What makes a minibinder better against UPF0178 protein EBR21_02705

The target is the bacterial UPF0178 protein EBR21_02705, or possibly one domain of it.

Target sequence: MRIWLDADGCPNDVRDCVFKASLRTQVPVVLVADRWVRLPAHPHLQMIVVNQGFNAADDYIADNATPDDLVVTDDIPLAHRCVTKNVSTVSRRGVEFDSGNIGERLATRDLMEGLRGAGMVTGGPASYGVLDKKKFAETFDRVLTRLLLKARKKAES

Starting minibinder, the first reference: NNNVPLPKGNAFGVSILEETDDSMTLRVVLNGKEKVIKVSRKEFDKLTTAQKVLDLVKKAFAQ

Computed backbone of the complex, before any changes:
């Protein structure tokens, strides 16, 4: 069981939360990037630097994540691919993606992207704040605990 | 077997296992192989791009 984290645009509060949880639980963290990002010394953290290319990091995560794993991402197409593979997937703002909500989110993202391209909407998502950190921590811990319990039961079989 | 994937192809992996005032102990992964190396902190601090890090990793496996 692993935690997958896309490095691009990841808030420091999200990384800190994930790294602290990894130290506490000894769950490995795989940080996937298309560029070098400075790492702390951490016994369970690995950065994987992927070759350049459109979506190379997303493809790596989607291809290697398993149903025993947890993916943290705000990239809706990646989240859709992970949910389709029955991989637990959480946004950086504390939304758990599932088959019931991911289709609508993908459609909304495609619509908003089209509107921005036409100049009809400006700006991006709201700034990352204290409430976002709290929601992320709560959702991330709940999903991680669920996966840890599942992994413990599997090991006991 | 270390609970993290071993990347293949053009991907490579790096973990910082230990950091002291003058050295870094790294686990590096390339072409499905892994190795533990030690580099000076001064040398490590010069690694500012993915290509520079890849060059270090390739050099480690050429030994």
């Amino acid at each position: 069981m692993r935690i997958w984290l896309d490095a691009d645009g990841c808030p420091n509060d999200v990384r800190d939360c994930v790294f602290k949880a990894s130290l506490r639980t000894q769950v490995p963290v795989v940080l996937v990037a298309d560029r070098w990002v400075r790492l702390p010394a951490h016994p369970h953290l690995q950065m994987i630097v992927v070759n350049q290319g459109f979506n190379a990091a997303d493809d790596y995560i989607a291809d290697n994540a398993t149903p025993d794993d947890l993916v943290v991402t705000d990239d809706i197409p990646l989240a859709h691919r992970c949910v389709t593979k029955n991989v637990s997937t959480v946004s950086r703002r504390g939304v758990e993606f599932d088959s019931g909500n991911i289709g609508e989110r993908l459609a909304t993202r495609d619509l908003m992207e089209g509107l921005r391209g036409a100049g009809m909407v400006t700006g991006g998502p709201a700034s990352y704040g204290v409430l976002d950190k709290k929601k992320f921590a709560e959702t991330f811990d709940r999903v991680l605990t669920r996966l840890l319990l599942k992994a413990r039961k599997k090991a006991e079989s | 077997n270390n609970n993290v994937p071993l990347p293949k192809g053009n991907a490579f992996g790096v973990s910082i296992l230990e950091e002291t005032d003058d050295s870094m102990t790294l686990r590096v992964v390339l072409n499905g192989k892994e190795k533990v190396i030690k580099v000076s902190r001064k040398e490590f601090d010069k690694l500012t791009t993915a290509q520079k890090v890849l060059d270090l990793v390739k050099k480690a496996f050429a030994q």

The structures and the effects described here all come from a structural model; they are likely, but no experiment has verified them.

Problem: The first mutant carries one mutation, N2P, in the loop that begins the binder. Asn2 has no steady contact with the target, while its neighbor, binder Asn3, makes a backbone hydrogen bond to the target's Arg2. What happens to predicted binding when Asn2 becomes proline?

Solution: Predicted binding is improved, and the mutant becomes the reference. The contacts do not explain why: Pro2 only grazes the target's Pro28, and the Asn3 hydrogen bond disappears from the model. Proline restricts the backbone, so a stiffer loop may be part of the answer.

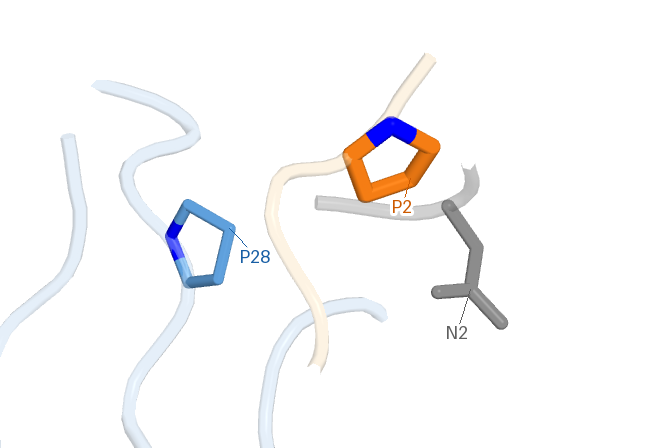
N2P beside the target's Pro28, with the old side chain in gray, the new one in orange and the target residue in blue. In every panel, a dashed line is a polar contact in that particular model; the description keeps to bonds found in a majority of the models.

Problem: Now two mutations are made together, A11V and E19Q. Ala11, in a binder loop, packs against the target's Val50. Glu19, on the binder's first strand, lies lightly against the target's Arg38 and Ala41. Valine enlarges the first side chain, and glutamine removes the charge of the second. Does the pair help?

Solution: It is strongly disfavored by the calculation, so the N2P reference stays. The model no longer settles on a reliable placement for the binder, which leaves no contacts to interpret. With two mutations at once, neither can be blamed on this evidence.

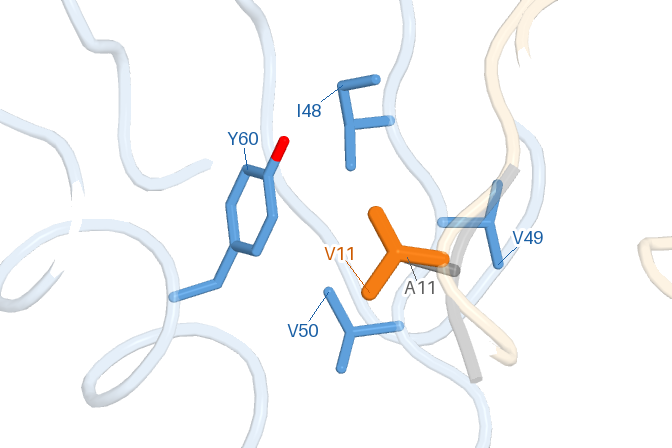
A11V with the target's Ile48, Val49, Val50 and Tyr60.

Problem: The next mutant combines P7I, R27Q and V53F. Pro7, in a loop, packs on the target's Ile48. Arg27, on the second strand, hydrogen-bonds to the target's Gln46. Val53, on the second helix, packs on the target's Trp36. How does a larger aliphatic group, an uncharged amide and an aromatic ring fare in their places?

Solution: Predicted affinity decreases sharply, and the reference is kept. Ile7 now only brushes the target's Ile48 and Tyr60, Gln27 finds no steady partner, and Phe53 still packs on Trp36. Binder Leu47 also loses its backbone hydrogen bond to Trp36. The lost contacts fit the weaker prediction, but the three mutations cannot be separated.

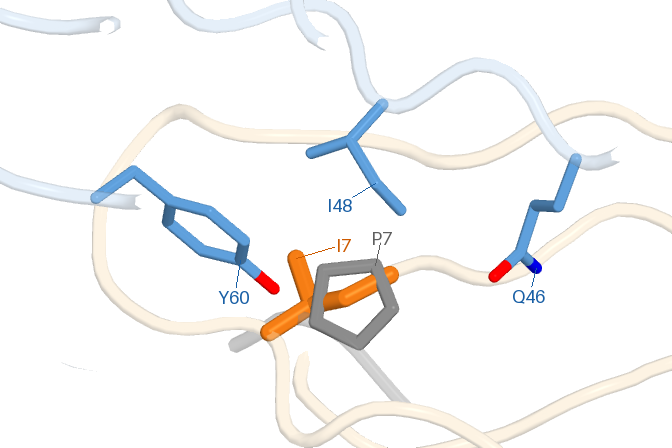
P7I with the target's Gln46, Ile48 and Tyr60.

Problem: Two neighboring loop residues change together, V4P and P5V. Val4 packs on the target's Pro28 and Gln46. Pro5 packs on the target's Arg2, Val30 and Ile48, and its backbone hydrogen-bonds to Gln46. In effect, the proline moves one position earlier. Is that exchange worthwhile?

Solution: Computed binding goes up, and this mutant is the new reference. Pro4 touches the target's Arg2 and Gln46 only lightly, but Val5 keeps the backbone hydrogen bond and its earlier packing while adding the target's Trp4 and Tyr60. Asn1 now packs on Pro28, and the Asn3 backbone bond to Arg2 returns. The wider hydrophobic contact of Val5 probably contributes, though the pair was tried only as a pair.

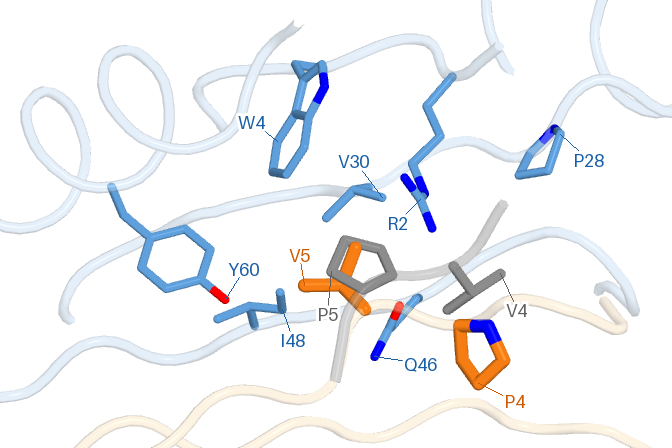
V4P and P5V with the target's Arg2, Trp4, Pro28, Val30, Gln46, Ile48 and Tyr60.

Problem: The mutation is F12L. Phe12 opens the binder's first strand, where its backbone pairs with the backbone of the target's Val49 and its ring packs on the same residue. Leucine is also hydrophobic, but it has no ring. Is it an adequate substitute?

Solution: No; predicted binding is much weaker, and the reference does not change. Leu12 keeps the backbone hydrogen bonding but loses the packing on Val49. Nearby, Val5 no longer packs on Trp4, nor Ala11 on Val50, and Ala50 leaves the target's Arg35. The likely reason is the missing aromatic ring, since the backbone pairing survives.

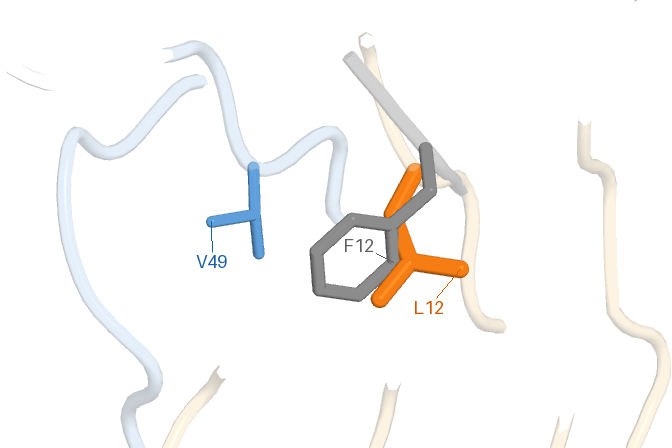
F12L with the target's Val49.

Problem: Next come N3D and P4S, side by side in the first loop. Asn3 holds the target's Arg2 through a backbone hydrogen bond, and Pro4 lightly touches Arg2 and Gln46. The mutant gains a negative charge at one position and a small polar group at the other. What does the model make of it?

Solution: Predicted binding is reduced, and the reference stands. Asp3 packs on the target's Pro28 but no longer hydrogen-bonds to Arg2, Ser4 makes the same light contacts as the proline did, and Asn1 loses its packing on Pro28. The lost contacts suggest a less well held loop, but this pair alone does not show which mutation is responsible.

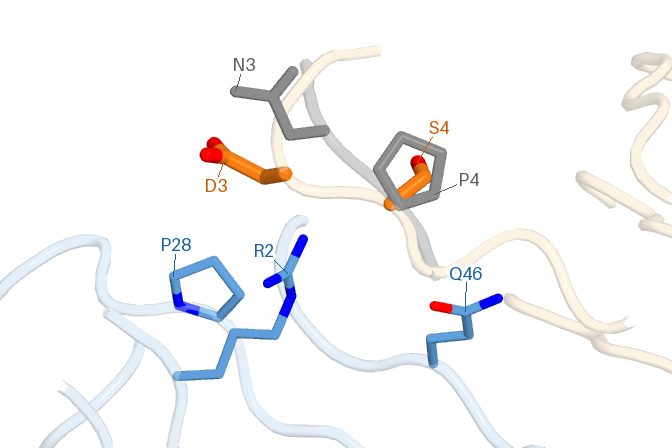
N3D and P4S with the target's Arg2, Pro28 and Gln46.

Problem: S15Y changes a residue in the middle of the binder's first strand. The side chain of Ser15 hydrogen-bonds to the backbone of the target's Leu45. Tyrosine also carries a hydroxyl, but at the end of a large aromatic ring. Can it take over?

Solution: The mutation is heavily disfavored by the calculation, and serine remains in the reference. The model gives no dependable placement for the mutant, so there are no new contacts to read. The size of tyrosine is the likeliest problem where a small side chain sat close to the target's backbone.

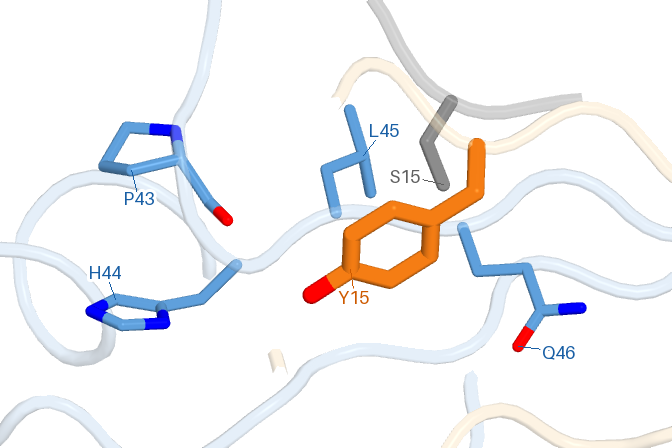
S15Y with the target's Pro43, His44, Leu45 and Gln46.

Problem: This mutant joins N10A to E19Y. Asn10, in the loop before the first strand, lightly touches the target's Val49 and Asn51. Glu19, further along that strand, just reaches the target's Ala41. Alanine trims the first side chain, while tyrosine offers the second a broad ring. Does the added surface pay?

Solution: Predicted affinity falls a long way, and the reference is retained. Tyr19 does pack on the target's Ala41, His42 and Pro43, and Ala10 forms backbone hydrogen bonding with Asn51. But the binder as a whole shifts, and the first loop loses Asn1 on Pro28, the Asn3 bond to Arg2 and Val5 on Arg2. New contacts at one end may have cost more at the other; the share of each mutation is unknown.

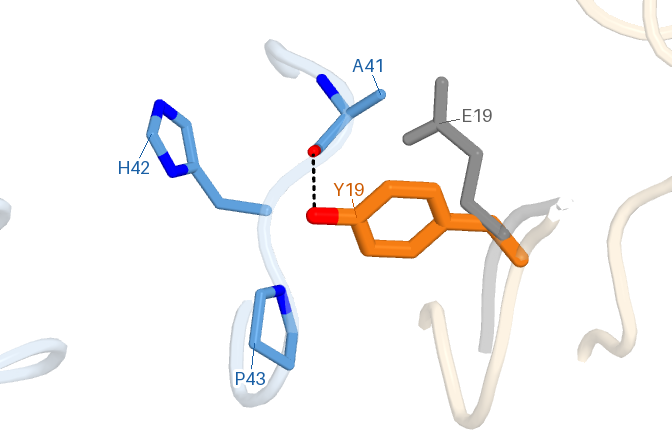
E19Y with the target's Ala41, His42 and Pro43, the old binder laid onto the new pose.

Problem: P4S now appears by itself. Pro4 makes only light contact with the target's Arg2 and Gln46, and serine is smaller, polar and more flexible. With so little contact at stake, does the residue matter?

Solution: It does: computed binding goes down, and proline stays in the reference. Ser4 makes the same light contacts. Elsewhere Asn1 leaves Pro28 and Pro7 leaves Tyr60, although Asn10 gains backbone hydrogen bonding with Asn51. Since direct contact barely changes, the value of Pro4 probably lies in restricting the loop's backbone. This also shows that P4S is enough to weaken the prediction without N3D.

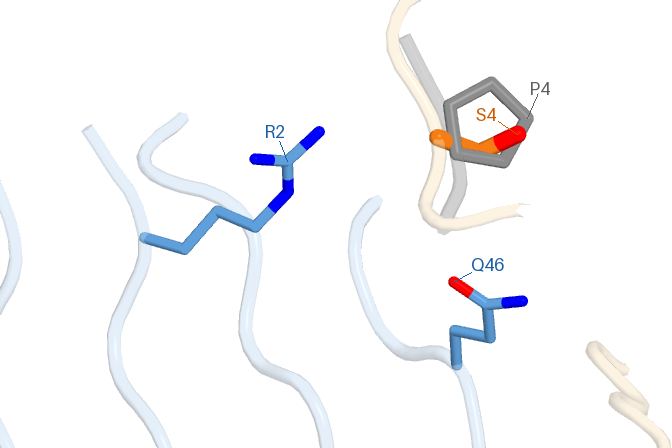
P4S with the target's Arg2 and Gln46.

Problem: Three mutations are combined, P4M, S15P and D45E. Pro4 lightly touches the target's Arg2 and Gln46, Ser15 hydrogen-bonds through its side chain to the backbone of Leu45, and Asp45, on the first helix, forms a salt bridge with the target's Arg38. Glutamate keeps that negative charge on a longer side chain. How does the set perform?

Solution: Predicted binding is far weaker, and the reference is unchanged. No trustworthy placement emerges, so the fate of each contact is unknown. Proline at position 15 cannot supply the serine's side-chain hydrogen bond, which may contribute, but the three effects remain tangled.

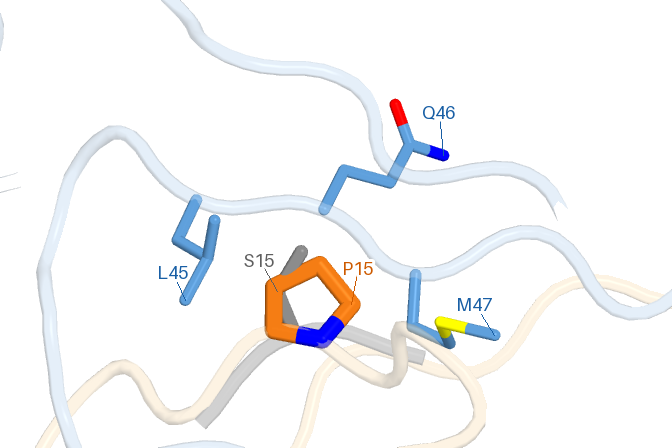
S15P with the target's Leu45, Gln46 and Met47, the mutant laid onto the earlier design's pose.

Problem: E19R reverses the charge at a position on the first strand where Glu19 barely meets the target's Ala41. Does swapping a negative side chain for a positive one shift the prediction?

Solution: Predicted binding is essentially unchanged, so the reference keeps its glutamate. Arg19 touches Ala41 as lightly as Glu19 did. With so little contact before or after, the charge at this position probably carries little weight.

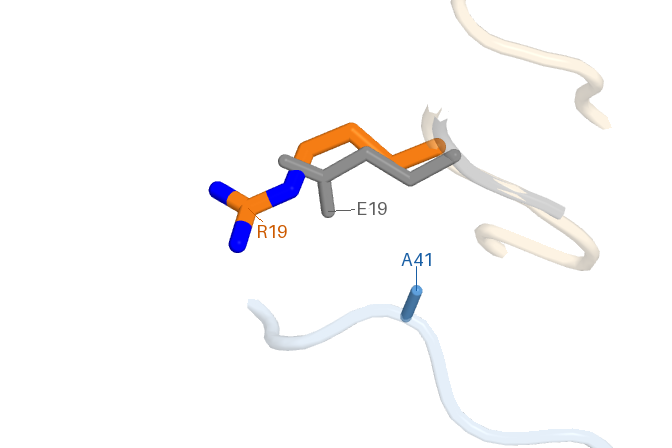
E19R with the target's Ala41.

Problem: N3D returns, this time with L47F. Asn3 makes its backbone hydrogen bond to the target's Arg2, and Leu47, in a loop after the first helix, makes one to the target's Trp36. What follows from an acidic side chain at one site and an aromatic one at the other?

Solution: The prediction stays about level, and the mutant is not carried forward. Asp3 keeps the backbone bond to Arg2, whereas Phe47 loses the bond to Trp36 and only skims that residue. Pro2 starts to pack on Pro28 as Asn1 stops. These small exchanges may balance out. The pair is tolerated, though opposing effects could be hidden within it.

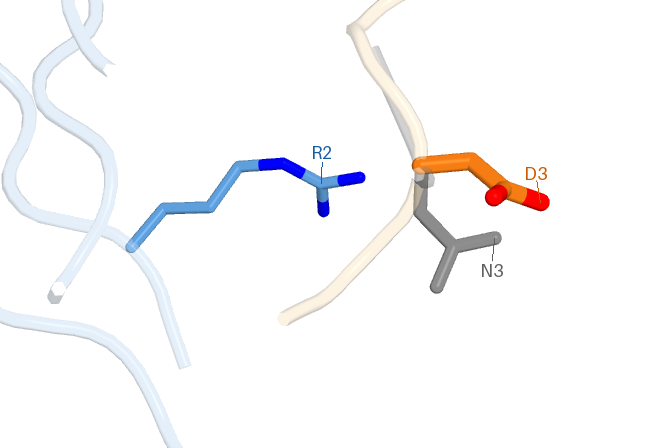
N3D with the target's Arg2.

Problem: P7G strips the side chain from a loop residue. Pro7 packs on the target's Ile48 and Tyr60. What does the binder lose, if anything, when glycine replaces it?

Solution: Predicted affinity decreases, and Pro7 stays in the reference. Gly7 barely reaches Tyr60 and no longer packs on Ile48; Val5 also loses Ile48, and Asn1 loses Pro28. The likely reason is lost hydrophobic contact, as glycine has no side chain to offer.

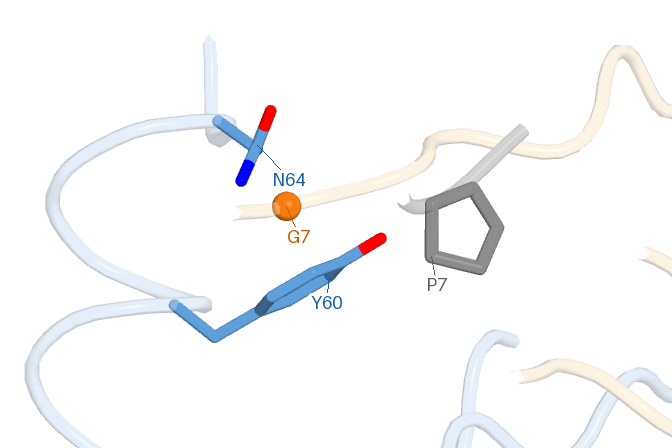
P7G with the target's Tyr60 and Asn64, the old binder laid onto the new pose.

Problem: A11V is now tested alone. Ala11 packs on the target's Val50, and valine brings more hydrophobic surface to the same place. Is more surface better here?

Solution: Predicted binding is much weaker, and alanine remains. Val11 packs on both Val50 and Tyr60, so its own contacts grow. The losses are elsewhere: Asn1 from Pro28, Pro7 from Tyr60, and the Leu47 backbone bond to Trp36. The local contacts do not account for so large a drop, but they show that extra hydrophobic contact is not sufficient at this position.

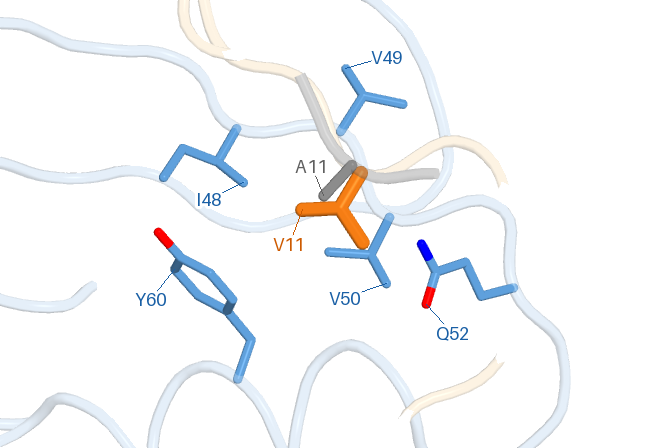
A11V with the target's Ile48, Val49, Val50, Gln52 and Tyr60.

Problem: The same position changes again in a mutant with A11N, V29A and E34A. Ala11 packs on Val50, Val29 on the second strand lightly touches the target's Gln46, and Glu34 on the third strand has no steady contact. Asparagine is close to valine in size, but polar. Where does the prediction go?

Solution: The combination is favored by the calculation and becomes the reference. Asn11 still packs on Val50, and its side chain hydrogen-bonds to the backbone of the target's Asn51. Ala29 touches Gln46 as lightly as before, and Ala34 touches nothing steadily. Pro7 loses Tyr60 and Ala50 loses Arg35. The new polar contact is a plausible source of the gain, but the mutations were not separated.

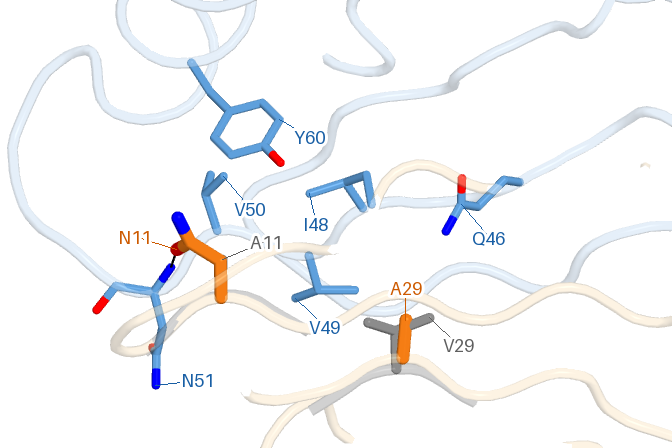
A11N and V29A with the target's Gln46, Ile48, Val49, Val50, Asn51 and Tyr60.

Problem: Three mutations follow: N1F, V5L and A29E. Asn1 packs on the target's Pro28 and shares backbone hydrogen bonding with Pro43. Val5 packs on Arg2, Trp4, Val30, Ile48 and Tyr60, with a backbone bond to Gln46. Ala29 only touches Gln46. Each new side chain is larger. Is there room?

Solution: Computed binding drops steeply, and the reference stays. Phe1 packs on Pro28, His44 and Gln46 but gives up the backbone bonding with Pro43. Leu5 keeps its backbone bond and most of its packing, losing Tyr60. Glu29 gains a hydrogen bond to Gln46. Contacts are gained as well as lost, so they do not explain the size of the fall, and no single mutation can be singled out.

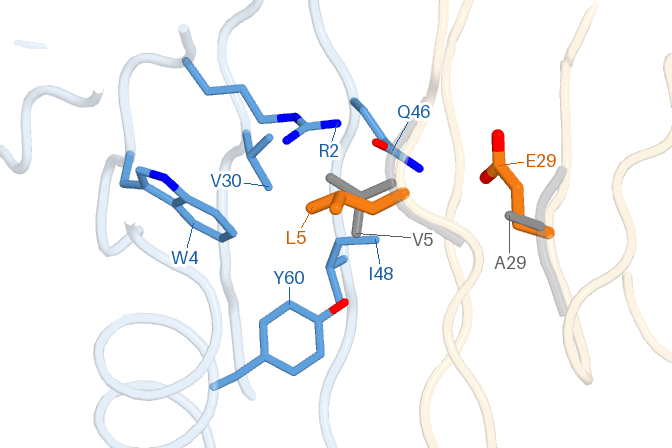
V5L and A29E with the target's Arg2, Trp4, Val30, Gln46, Ile48 and Tyr60.

Problem: F12T revisits the start of the first strand. Phe12 pairs with the target's Val49 through its backbone and packs on it through its ring. Threonine is smaller and partly polar. Can the backbone pairing carry this position?

Solution: Not fully; predicted binding is reduced, and phenylalanine stays. Thr12 keeps the backbone hydrogen bonding but not the packing on Val49, while Ile16 gains contact with the target's Pro40. As with leucine, losing the aromatic ring is the likely cost. Why leucine fares even worse than threonine is not clear from the contacts.

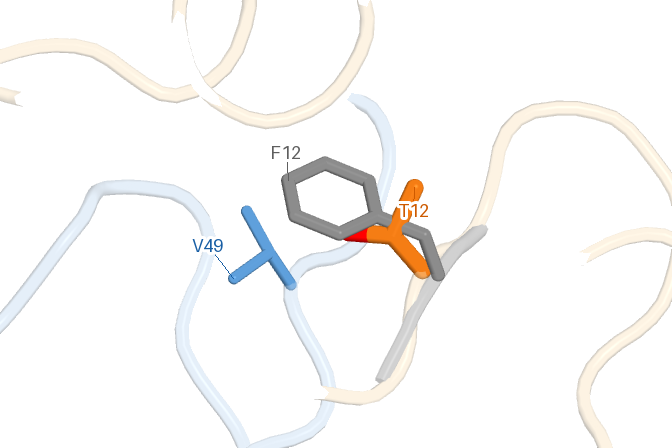
F12T with the target's Val49.

Problem: L54Y lies on the binder's second helix, where Leu54 has no steady contact with the target. Tyrosine is larger and aromatic. Does it find something to hold?

Solution: Predicted binding is unchanged, and the reference keeps Leu54. Tyr54 makes no steady contact either, though nearby Ala50 packs on the target's Arg35 again. A side chain that misses the target before and after probably has little direct influence.

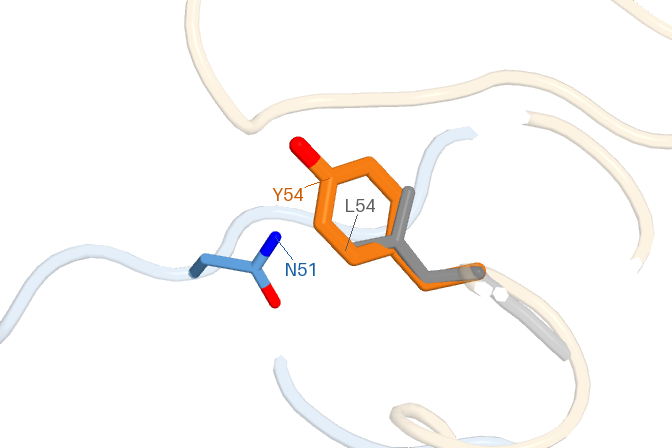
L54Y with the target's Asn51.

The overall best is therefore the last reference, which carries N2P, V4P, P5V, A11N, V29A and E34A. Its predicted binding is much stronger than that of the starting minibinder, and its interface is modelled with confidence.

Final minibinder: NPNPVLPKGNNFGVSILEETDDSMTLRVALNGKAKVIKVSRKEFDKLTTAQKVLDLVKKAFAQ

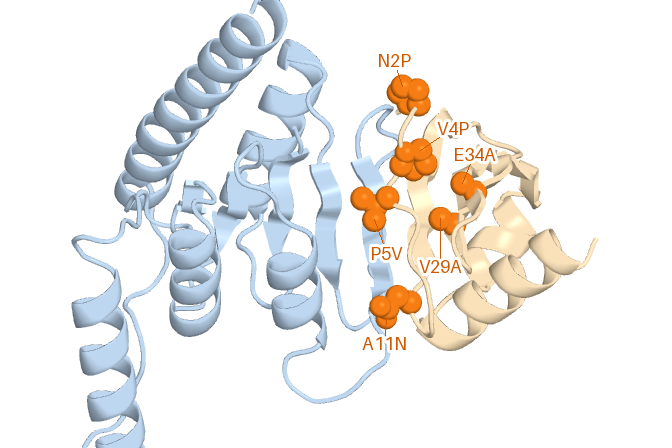
The whole final complex, with the target in pale blue, the binder in pale orange and the side chains that differ from the start as orange spheres.

What does this target want from a binder? The predictions favor a first strand that pairs, backbone to backbone, with the target around Met47 and Val49. At its start, position 12 needs an aromatic side chain against Val49: leucine and threonine both keep the pairing and both weaken the prediction. At position 15, a small serine that reaches the backbone of Leu45 is favored. Tyrosine there is strongly disfavored, and proline fails in a combination.

The loop before that strand matters as much. Position 5 suits valine, set among Arg2, Trp4, Val30, Ile48 and Tyr60; leucine appears only in a failed combination, so its own effect is open. Proline is favored at position 4, probably for its rigidity, and at position 7, where it packs on Ile48. Position 11 seems to want a polar side chain that can hydrogen-bond to the backbone of Asn51. Asparagine sits in a favored combination, while valine of similar size is poor even alone.

Around Trp36, the final model places Val14, Phe44 and Val53, and Asp45 starts out paired with the positive charge of Arg38. These contacts are worth keeping, but no mutation tests any of them alone.

Some positions are forgiving. Arginine for Glu19 and tyrosine for Leu54 leave the prediction level, and aspartate at position 3 is tolerated alongside L47F. The main thing to avoid is adding bulk or hydrophobic surface simply because it creates a new contact: Val11, and the combinations containing Tyr19 or Phe1, all gain local contacts while predicted binding falls.